# Side-chain swaps in a nanobody modelled against FliS

FliS is a bacterial chaperone that assists the secretion of flagellin. The site studied here lay mainly on its helices, where a hydrophobic patch was bordered by charged and polar side chains.

FliS sequence: MMQKNPGVRDYKSMQILSSKPEKLILLLYDGAIKFIHQGQSSMEREELEEAHNNLIRAQNILAELMGSLNFDKGGEIASNLFRIYEFMHHTLVQANVKKDPVALGRVCEQLKRLRESWFQALKNEESKNVRETENGLELGGGSKKGISLRG

Starting nanobody sequence: DVQLVESGGGLVQAGGSLRVSCAASGRTSSLNLMGWFRQAPGKEREFVAAIRRNRGGTYYADSVKGRFTISRDSAKNTVYLQMNSLKPEDTAVYYCAAAGKFLIELADFPEYYDYWGQGTQVTVSS

Predicted structure:
Amino acid sequence: MMQKNPGVRDYKSMQILSSKPEKLILLLYDGAIKFIHQGQSSMEREELEEAHNNLIRAQNILAELMGSLNFDKGGEIASNLFRIYEFMHHTLVQANVKKDPVALGRVCEQLKRLRESWFQALKNEESKNVRETENGLELGGGSKKGISLRG
Amino acid sequence: DVQLVESGGGLVQAGGSLRVSCAASGRTSSLNLMGWFRQAPGKEREFVAAIRRNRGGTYYADSVKGRFTISRDSAKNTVYLQMNSLKPEDTAVYYCAAAGKFLIELADFPEYYDYWGQGTQVTVSS
Repeated sequence: MMQKNPGVRDYKSMQILSSKPEKLILLLYDGAIKFIHQGQSSMEREELEEAHNNLIRAQNILAELMGSLNFDKGGEIASNLFRIYEFMHHTLVQANVKKDPVALGRVCEQLKRLRESWFQALKNEESKNVRETENGLELGGGSKKGISLRG
Repeated sequence: DVQLVESGGGLVQAGGSLRVSCAASGRTSSLNLMGWFRQAPGKEREFVAAIRRNRGGTYYADSVKGRFTISRDSAKNTVYLQMNSLKPEDTAVYYCAAAGKFLIELADFPEYYDYWGQGTQVTVSS
């Protein structure tokens, strides 16, 4: 399930979803996407050990994303994101067993969409922090977190 | 508050070996990942190898697997890159990098590293 994101007004939700900075979350997404692509390519070349190794690395990244969620502060949104990551993780396992590169592609596309939401949240948070600083408003640690902008 | 100093670069003939070192100083107790990157003239900086502080995890770029070995001496806060069977395409400035984080799956992303050395030149003649 893809999260709906009402824009800047919900940046507070993104900033409390993870114990990690948004830039590190984006790197985790980029890493997972890279290893899934390498796994796909390895499958197409019938390099099955290489495919397996790459998909295990992608699964490890998904586990890191799942472990970084803040359920106490993120509530239902964190729970929903956990279930999305869990589904992706399961799909990687099944795709590796079945040697199914199409399923890998679908996980990649979902990761790219989620990555874009985190990236937009980071950009909106940076713009809001500049405006709040110019107005003399200080909101402490909350101003560093991104905002999910899924439409 | 962390400094990385590379040494051991130089000129070596193809097929030869060279060992480069990276000494870390300052507040090194929080460094959990150290690695090597390289940059050839006119090319982007590329990952070579990385090692975790604990549990000994290592990761290598495909282009150097089987030829290069990364290792560390925790007593000296020093990381080594033993480079064997060197080729002209290994010619580059070799940079040491370090991060407080220890997720080795991200070790080939330069953005993951918090500290960088100034580099040491390795030149492999044909």

All structures were predicted, and every outcome was computed from them rather than measured. Numbering is sequential along each chain, with no antibody scheme applied. Each mutant was built on and compared with the template, the best design up to that point. Swapped residues belong to the nanobody and lay in its CDR3 loop unless noted.

## Mutant 1

Leucine was put in place of Glu111, which rested against FliS Leu27. The swap was predicted to be strongly deleterious, and no reliable binding arrangement emerged. A hydrophobic neighbor was evidently not enough to make leucine suitable here.

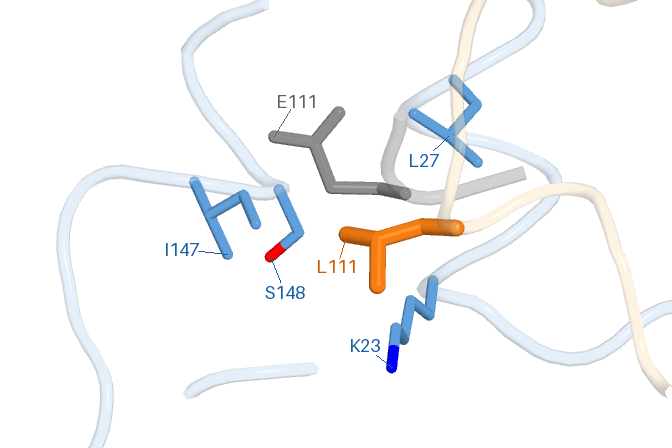
Leucine in place of Glu111 near FliS Lys23, Leu27, Ile147 and Ser148, with the old side chain gray, the new one orange and target residues blue. Each close-up shows one of several predicted models, with close polar atoms joined by dashes; the text follows the consensus of the predictions, so the two can differ.

## Mutant 2

Glycine, glutamine and alanine stood in place of Leu103, Glu105 and Tyr112, respectively. Leu103 had touched FliS Leu28 and Glu64, and Tyr112 FliS Leu24. Glu105 had lain against FliS Phe35, Arg57 and Ile61 and hydrogen-bonded to Asn60.

The combination was computed to be unfavorable. The nanobody shifted, Gly103 lost contact, Gln105 touched only FliS Asn60, and Ala112 grazed FliS Leu27. Reduced packing was a likely cause, though no swap was isolated.

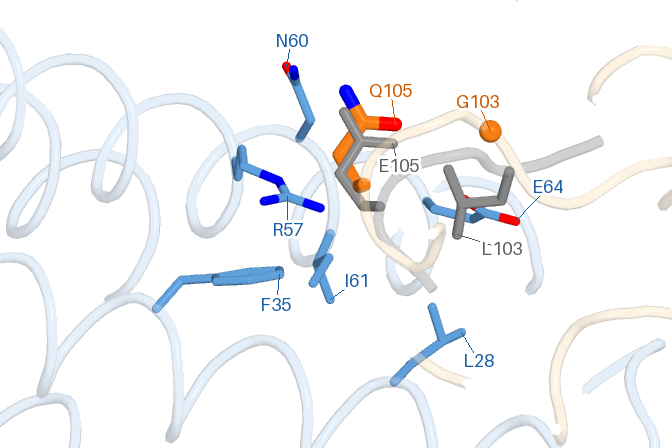
Glycine in place of Leu103 and glutamine in place of Glu105, with FliS Leu28, Phe35, Arg57, Asn60, Ile61 and Glu64.

## Mutant 3

Aspartate went in place of Leu103, beside FliS Leu28 and Glu64, and alanine in place of Asp108, the salt-bridge partner of FliS Lys34. Together they were predicted to be very harmful, leaving the docking uncertain. Repulsion from Glu64, loss of the bridge, or both could have been responsible.

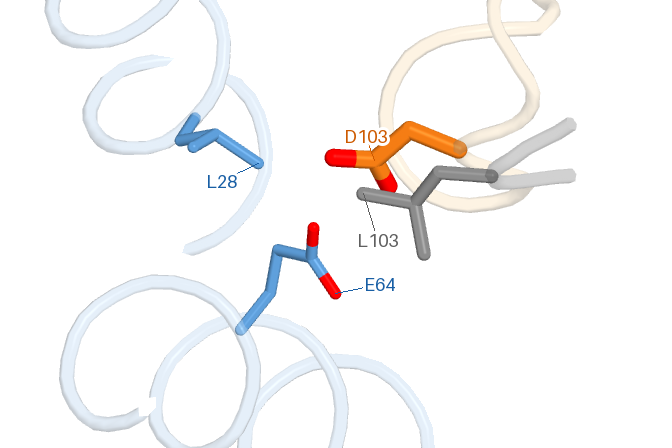
Aspartate in place of Leu103, overlaid on the template's pose beside FliS Leu28 and Glu64.

## Mutant 4

This mutant carried tyrosine in place of Leu103, arginine in place of Glu105 and tyrosine in place of Phe109. The first two had touched the FliS surface around Leu28 and Arg57, respectively, while Phe109 covered FliS Leu27, Asp30, Gly31 and Lys34. The set was computed to be highly unfavorable, with no dependable complex. Added bulk and a positive charge near Arg57 were plausible liabilities.

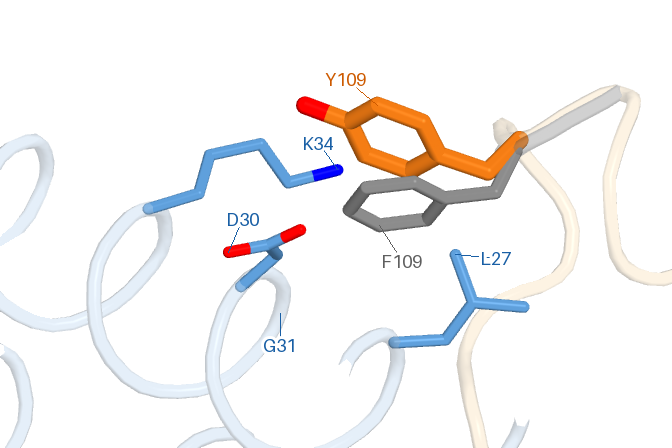
Tyrosine in place of Phe109, overlaid on the template's pose with FliS Leu27, Asp30, Gly31 and Lys34.

## Mutant 5

Phenylalanine was introduced in place of Leu103, which met FliS Leu28, and tyrosine in place of Phe109, which lay over FliS Gly31. Prediction marked the pair as severely deleterious and yielded no trustworthy pose. Either the larger ring or the added hydroxyl may have fitted poorly against the helix.

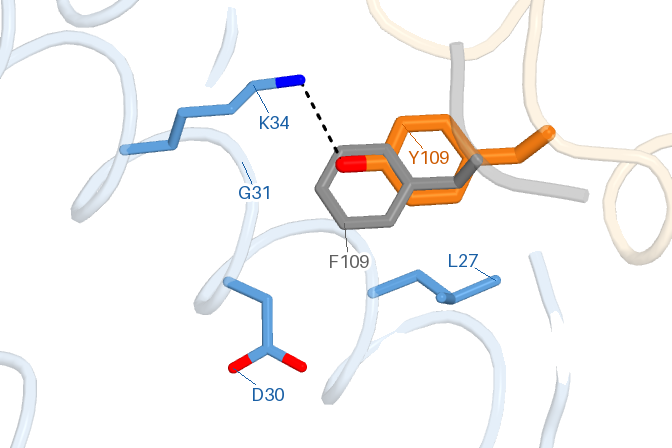
Tyrosine in place of Phe109, with FliS Leu27, Asp30, Gly31 and Lys34.

## Mutant 6

Isoleucine was tested in place of Glu111, the neighbor of FliS Leu27. This swap was predicted to be very harmful, and the nanobody could not be placed reliably. As with leucine, the contacts offered no explanation, although glutamate may have better suited a partly exposed position.

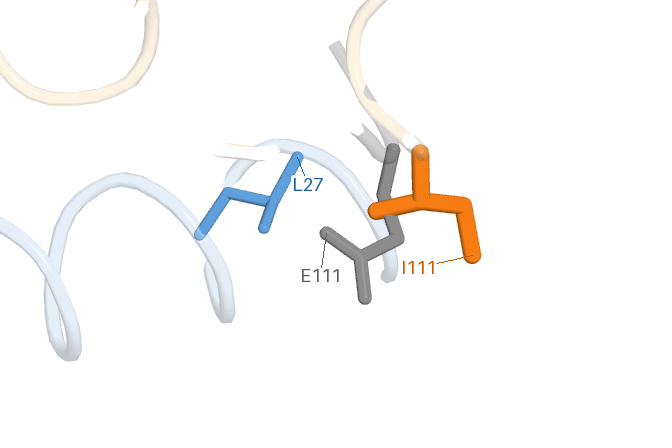
Isoleucine in place of Glu111, overlaid on the template's pose beside FliS Leu27.

## Mutant 7

Arginine was placed alone in place of Phe109, whose ring spanned FliS Leu27, Asp30, Gly31 and Lys34. The result was computed to be unfavorable, and the binding mode was unresolved. Glycine leaves room on a helix for a flat ring, which a flexible cation near Lys34 probably filled poorly.

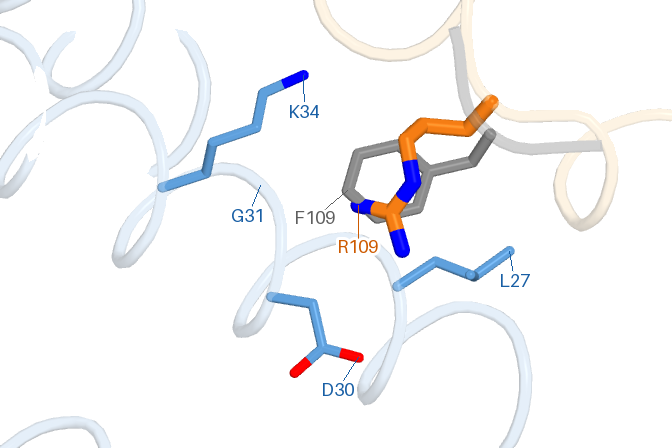
Arginine in place of Phe109, with FliS Leu27, Asp30, Gly31 and Lys34.

## Mutant 8

Lysine appeared in place of Leu103, next to FliS Leu28 and Glu64, and serine in place of Glu105, which hydrogen-bonded to FliS Asn60. The two were predicted to be strongly deleterious, with no credible docking. Any attraction between lysine and Glu64 apparently failed to offset the loss of leucine and the acid.

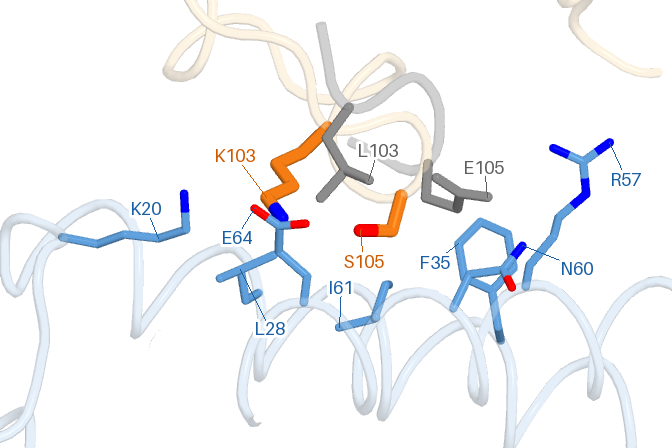
Lysine in place of Leu103 and serine in place of Glu105, overlaid on the template's pose near FliS Leu28, Arg57, Asn60 and Glu64.

## Mutant 9

Arginine was put in place of Ile104, which had no consistent contact with FliS. The swap was predicted to be beneficial, and this mutant became the template.

Arg104 sat near the like-charged FliS Arg57, so its own contact did not explain the gain. However, the nanobody shifted. Glu105 gained a backbone hydrogen bond to Arg57, Asp108 moved its salt bridge from FliS Lys34 to Arg57, and Phe109 exchanged FliS Asp30 for Phe35. Lys101 left FliS Leu24. The benefit probably came from this reseating of the loop.

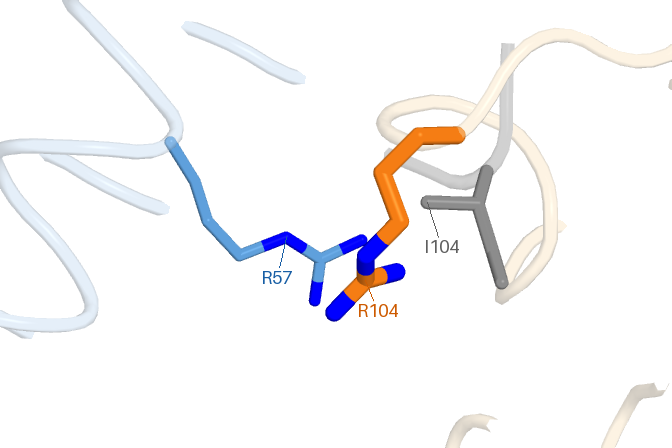
Arginine in place of Ile104, with FliS Arg57.

## Mutant 10

Valine, phenylalanine and glutamine were used in place of Leu103, Leu106 and Asp108. Leu103 had met FliS Leu24 and Glu64, Leu106 had nestled against FliS Leu27 and Leu28, and Asp108 had paired with FliS Arg57. The trio was computed to be highly unfavorable and gave no secure pose. Reshaped packing and the missing charge could each have contributed.

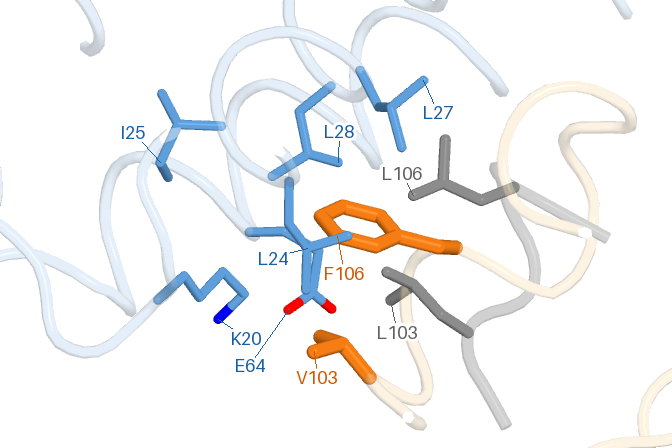
Valine in place of Leu103 and phenylalanine in place of Leu106, near FliS Leu24, Leu27, Leu28 and Glu64.

## Mutant 11

Arginine went in place of Lys101, now without a steady partner, and aspartate in place of Glu105, which touched FliS Arg57, Asn60 and Ile61. This pair was predicted to be helpful and was carried forward.

Arg101 only brushed FliS Leu24. Asp105 kept the hydrogen bonds to Arg57 and Asn60 and added a salt bridge to Arg57. The shorter acid may have positioned its charge better, but the swaps were not tested separately.

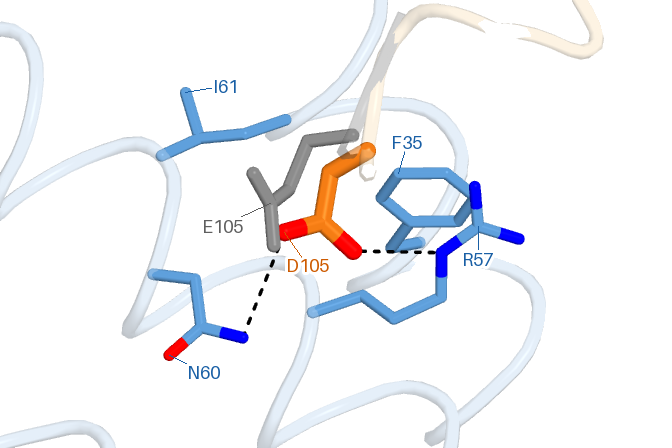
Aspartate in place of Glu105, with FliS Phe35, Arg57, Asn60 and Ile61.

## Mutant 12

Isoleucine stood in place of Leu31, a CDR1 residue without stable target contact, and leucine in place of Tyr112, which lay on FliS Leu24 and Leu27. The swaps were predicted to be neutral, so the template was kept.

Ile31 made no steady contact, and Leu112 retained only Leu27. In a shifted pose, Arg101 reached FliS Pro21 and Leu24 and Leu103 reached FliS Leu28, while Phe109 left Leu27. Gains and losses seemingly balanced.

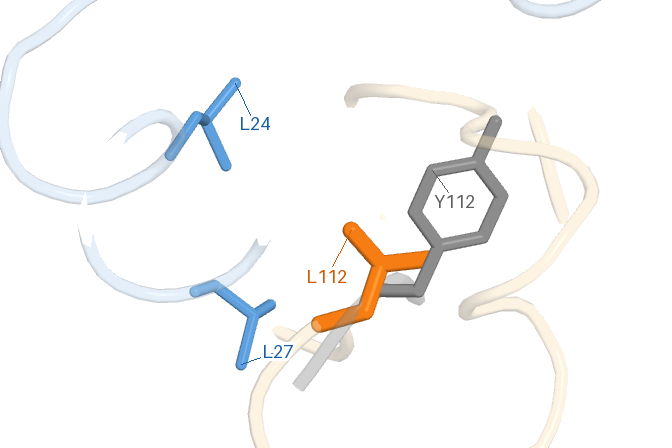
Leucine in place of Tyr112, with FliS Leu24 and Leu27.

## Mutant 13

Leucine was introduced in place of Phe109, which covered FliS Leu27, Gly31, Lys34 and Phe35. The swap was computed to be unfavorable. Leu109 held only Lys34 and Phe35, and nanobody Glu111 and Tyr112 also lost Leu27. Hydrophobicity alone seemed insufficient without the breadth of the ring.

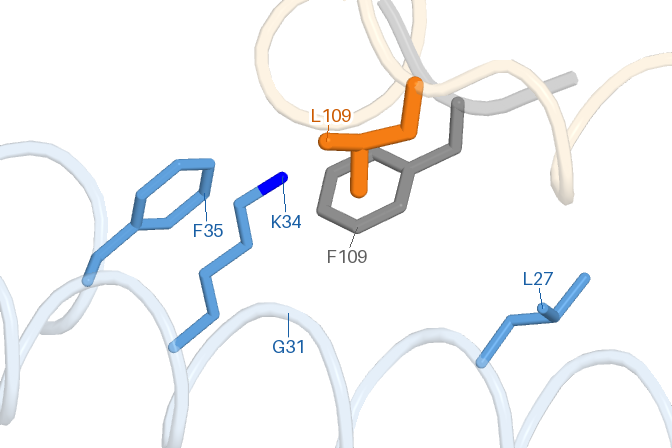
Leucine in place of Phe109, with FliS Leu27, Gly31, Lys34 and Phe35.

## Mutant 14

Tryptophan was put in place of Leu106, which touched FliS Leu27 and Leu28, and serine in place of Tyr112, which touched FliS Leu24 and Leu27. The pair was predicted to be very harmful.

The nanobody docked elsewhere, with Trp106 against FliS Glu86, Phe87 and His90 and hydrogen-bonded to the Arg83 backbone. Ser112 skimmed Phe87. Tryptophan may have been too large for the original patch, with serine weakening it further.

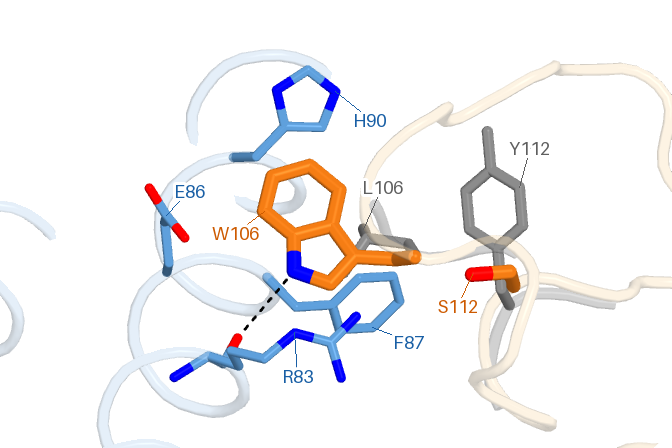
Tryptophan in place of Leu106 and serine in place of Tyr112, with the template overlaid on the new pose at FliS Arg83, Glu86, Phe87 and His90.

## Mutant 15

Arginine and proline went in place of Leu106 and Tyr112, which together covered FliS Leu24, Leu27 and Leu28. They were predicted to be severely deleterious, and no reliable complex resulted. A charge among leucines is costly to bury, and proline may have distorted the loop.

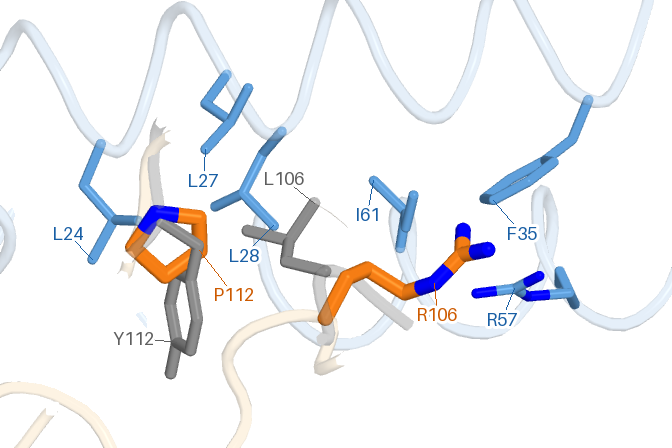
Arginine in place of Leu106 and proline in place of Tyr112, overlaid on the template's pose near FliS Leu24, Leu27 and Leu28.

## Mutant 16

This mutant had glutamate in place of Gly100, isoleucine in place of Leu103 and leucine in place of Tyr112. Gly100 had no regular partner, Leu103 met FliS Leu24 and Glu64, and Tyr112 met FliS Leu24 and Leu27. The combination was computed to be favorable and became the template.

After a shift, Ile103 added FliS Leu28 to its contacts. Leu112 touched its partners only lightly, and Glu100 had none. Fuller packing by isoleucine was a plausible but unisolated cause.

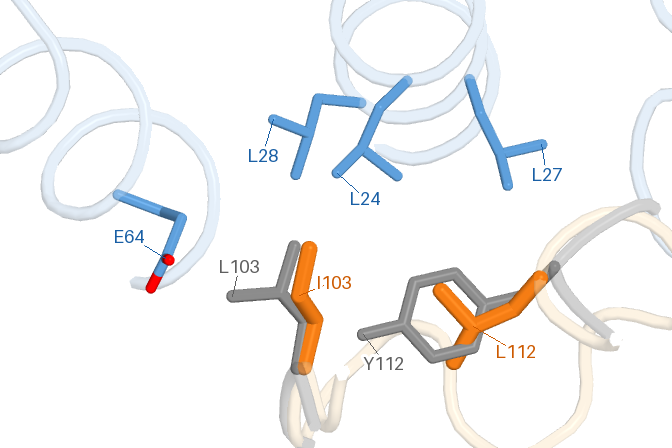
Isoleucine in place of Leu103 and leucine in place of Tyr112, with the previous template overlaid on the new pose at FliS Leu24, Leu27, Leu28 and Glu64.

## Mutant 17

Threonine, serine and asparagine stood in place of Ile103, Asp105 and Leu112. Ile103 had rested on FliS Leu24, Leu28 and Glu64, Asp105 had bonded to FliS Arg57 and Asn60, and Leu112 had grazed FliS Leu24 and Leu27. The set was predicted to be strongly deleterious.

The pose moved, and Thr103 and Asn112 made only glancing contacts. Ser105 hydrogen-bonded to Glu64 but lost the Arg57 salt bridge and the Asn60 bond. The new hydrogen bonding apparently could not replace packing and charge pairing.

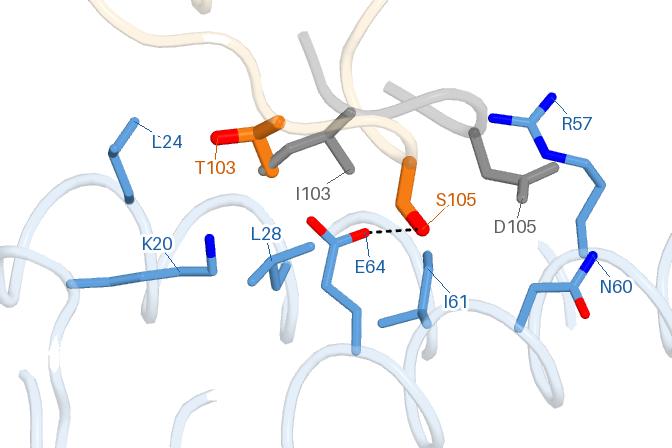
Threonine in place of Ile103 and serine in place of Asp105, near FliS Leu24, Leu28, Arg57, Asn60 and Glu64.

## Mutant 18

Glutamate returned in place of Asp105, the partner of FliS Arg57 and Asn60, with leucine in place of Glu111 beside FliS Leu27. These swaps were predicted to be harmful.

The nanobody shifted, yet Glu105 kept all of aspartate's interactions, and Leu111 touched FliS Leu27 and Lys145. The contacts did not explain the decline, though Mutants 1 and 6 cast suspicion on losing Glu111.

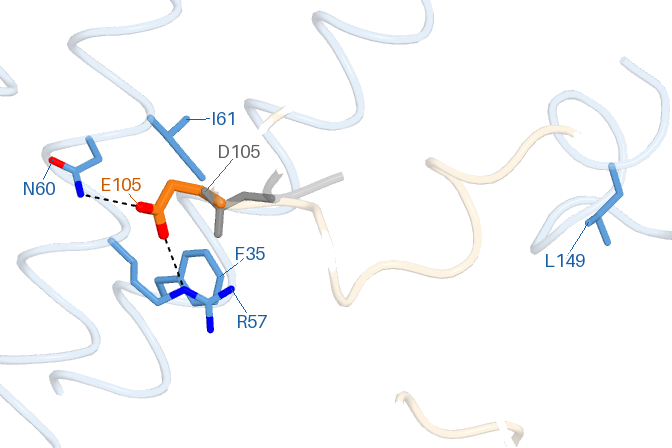
Glutamate in place of Asp105, with FliS Phe35, Arg57, Asn60, Ile61 and Leu149.

## The resulting design

Mutant 16 was the best overall, with a confidently modelled interface predicted to be far better than the starting one. It carried the swaps to Glu100, Arg101, Ile103, Arg104, Asp105 and Leu112.

Final nanobody sequence: DVQLVESGGGLVQAGGSLRVSCAASGRTSSLNLMGWFRQAPGKEREFVAAIRRNRGGTYYADSVKGRFTISRDSAKNTVYLQMNSLKPEDTAVYYCAAAERFIRDLADFPELYDYWGQGTQVTVSS

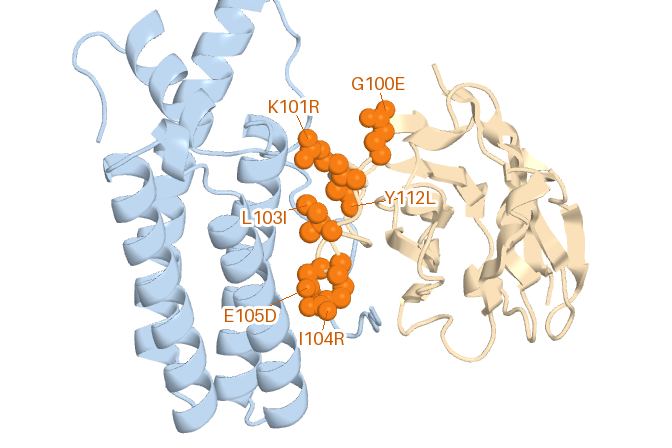
The final complex, with FliS pale blue, the nanobody pale orange and side chains differing from the start as orange spheres.

## What FliS wanted from a binder

The predictions favored medium-sized aliphatic side chains, nanobody Ile103 and Leu106, on the patch formed by FliS Leu24, Leu27 and Leu28, and phenylalanine at 109 over FliS Gly31, Lys34 and Phe35. They favored acids at 105 and 108 facing FliS Arg57, with Asp105 also bonding to Asn60. Glutamate was preferred at 111 and arginine at 104, the latter probably acting indirectly, while 112 accepted tyrosine or leucine.

Single swaps argued against leucine or isoleucine at 111 and arginine or leucine at 109. With less certainty, the combined swaps argued against aromatic or charged residues at 103 and 106, small or polar ones at 103, and removing either acid near FliS Arg57.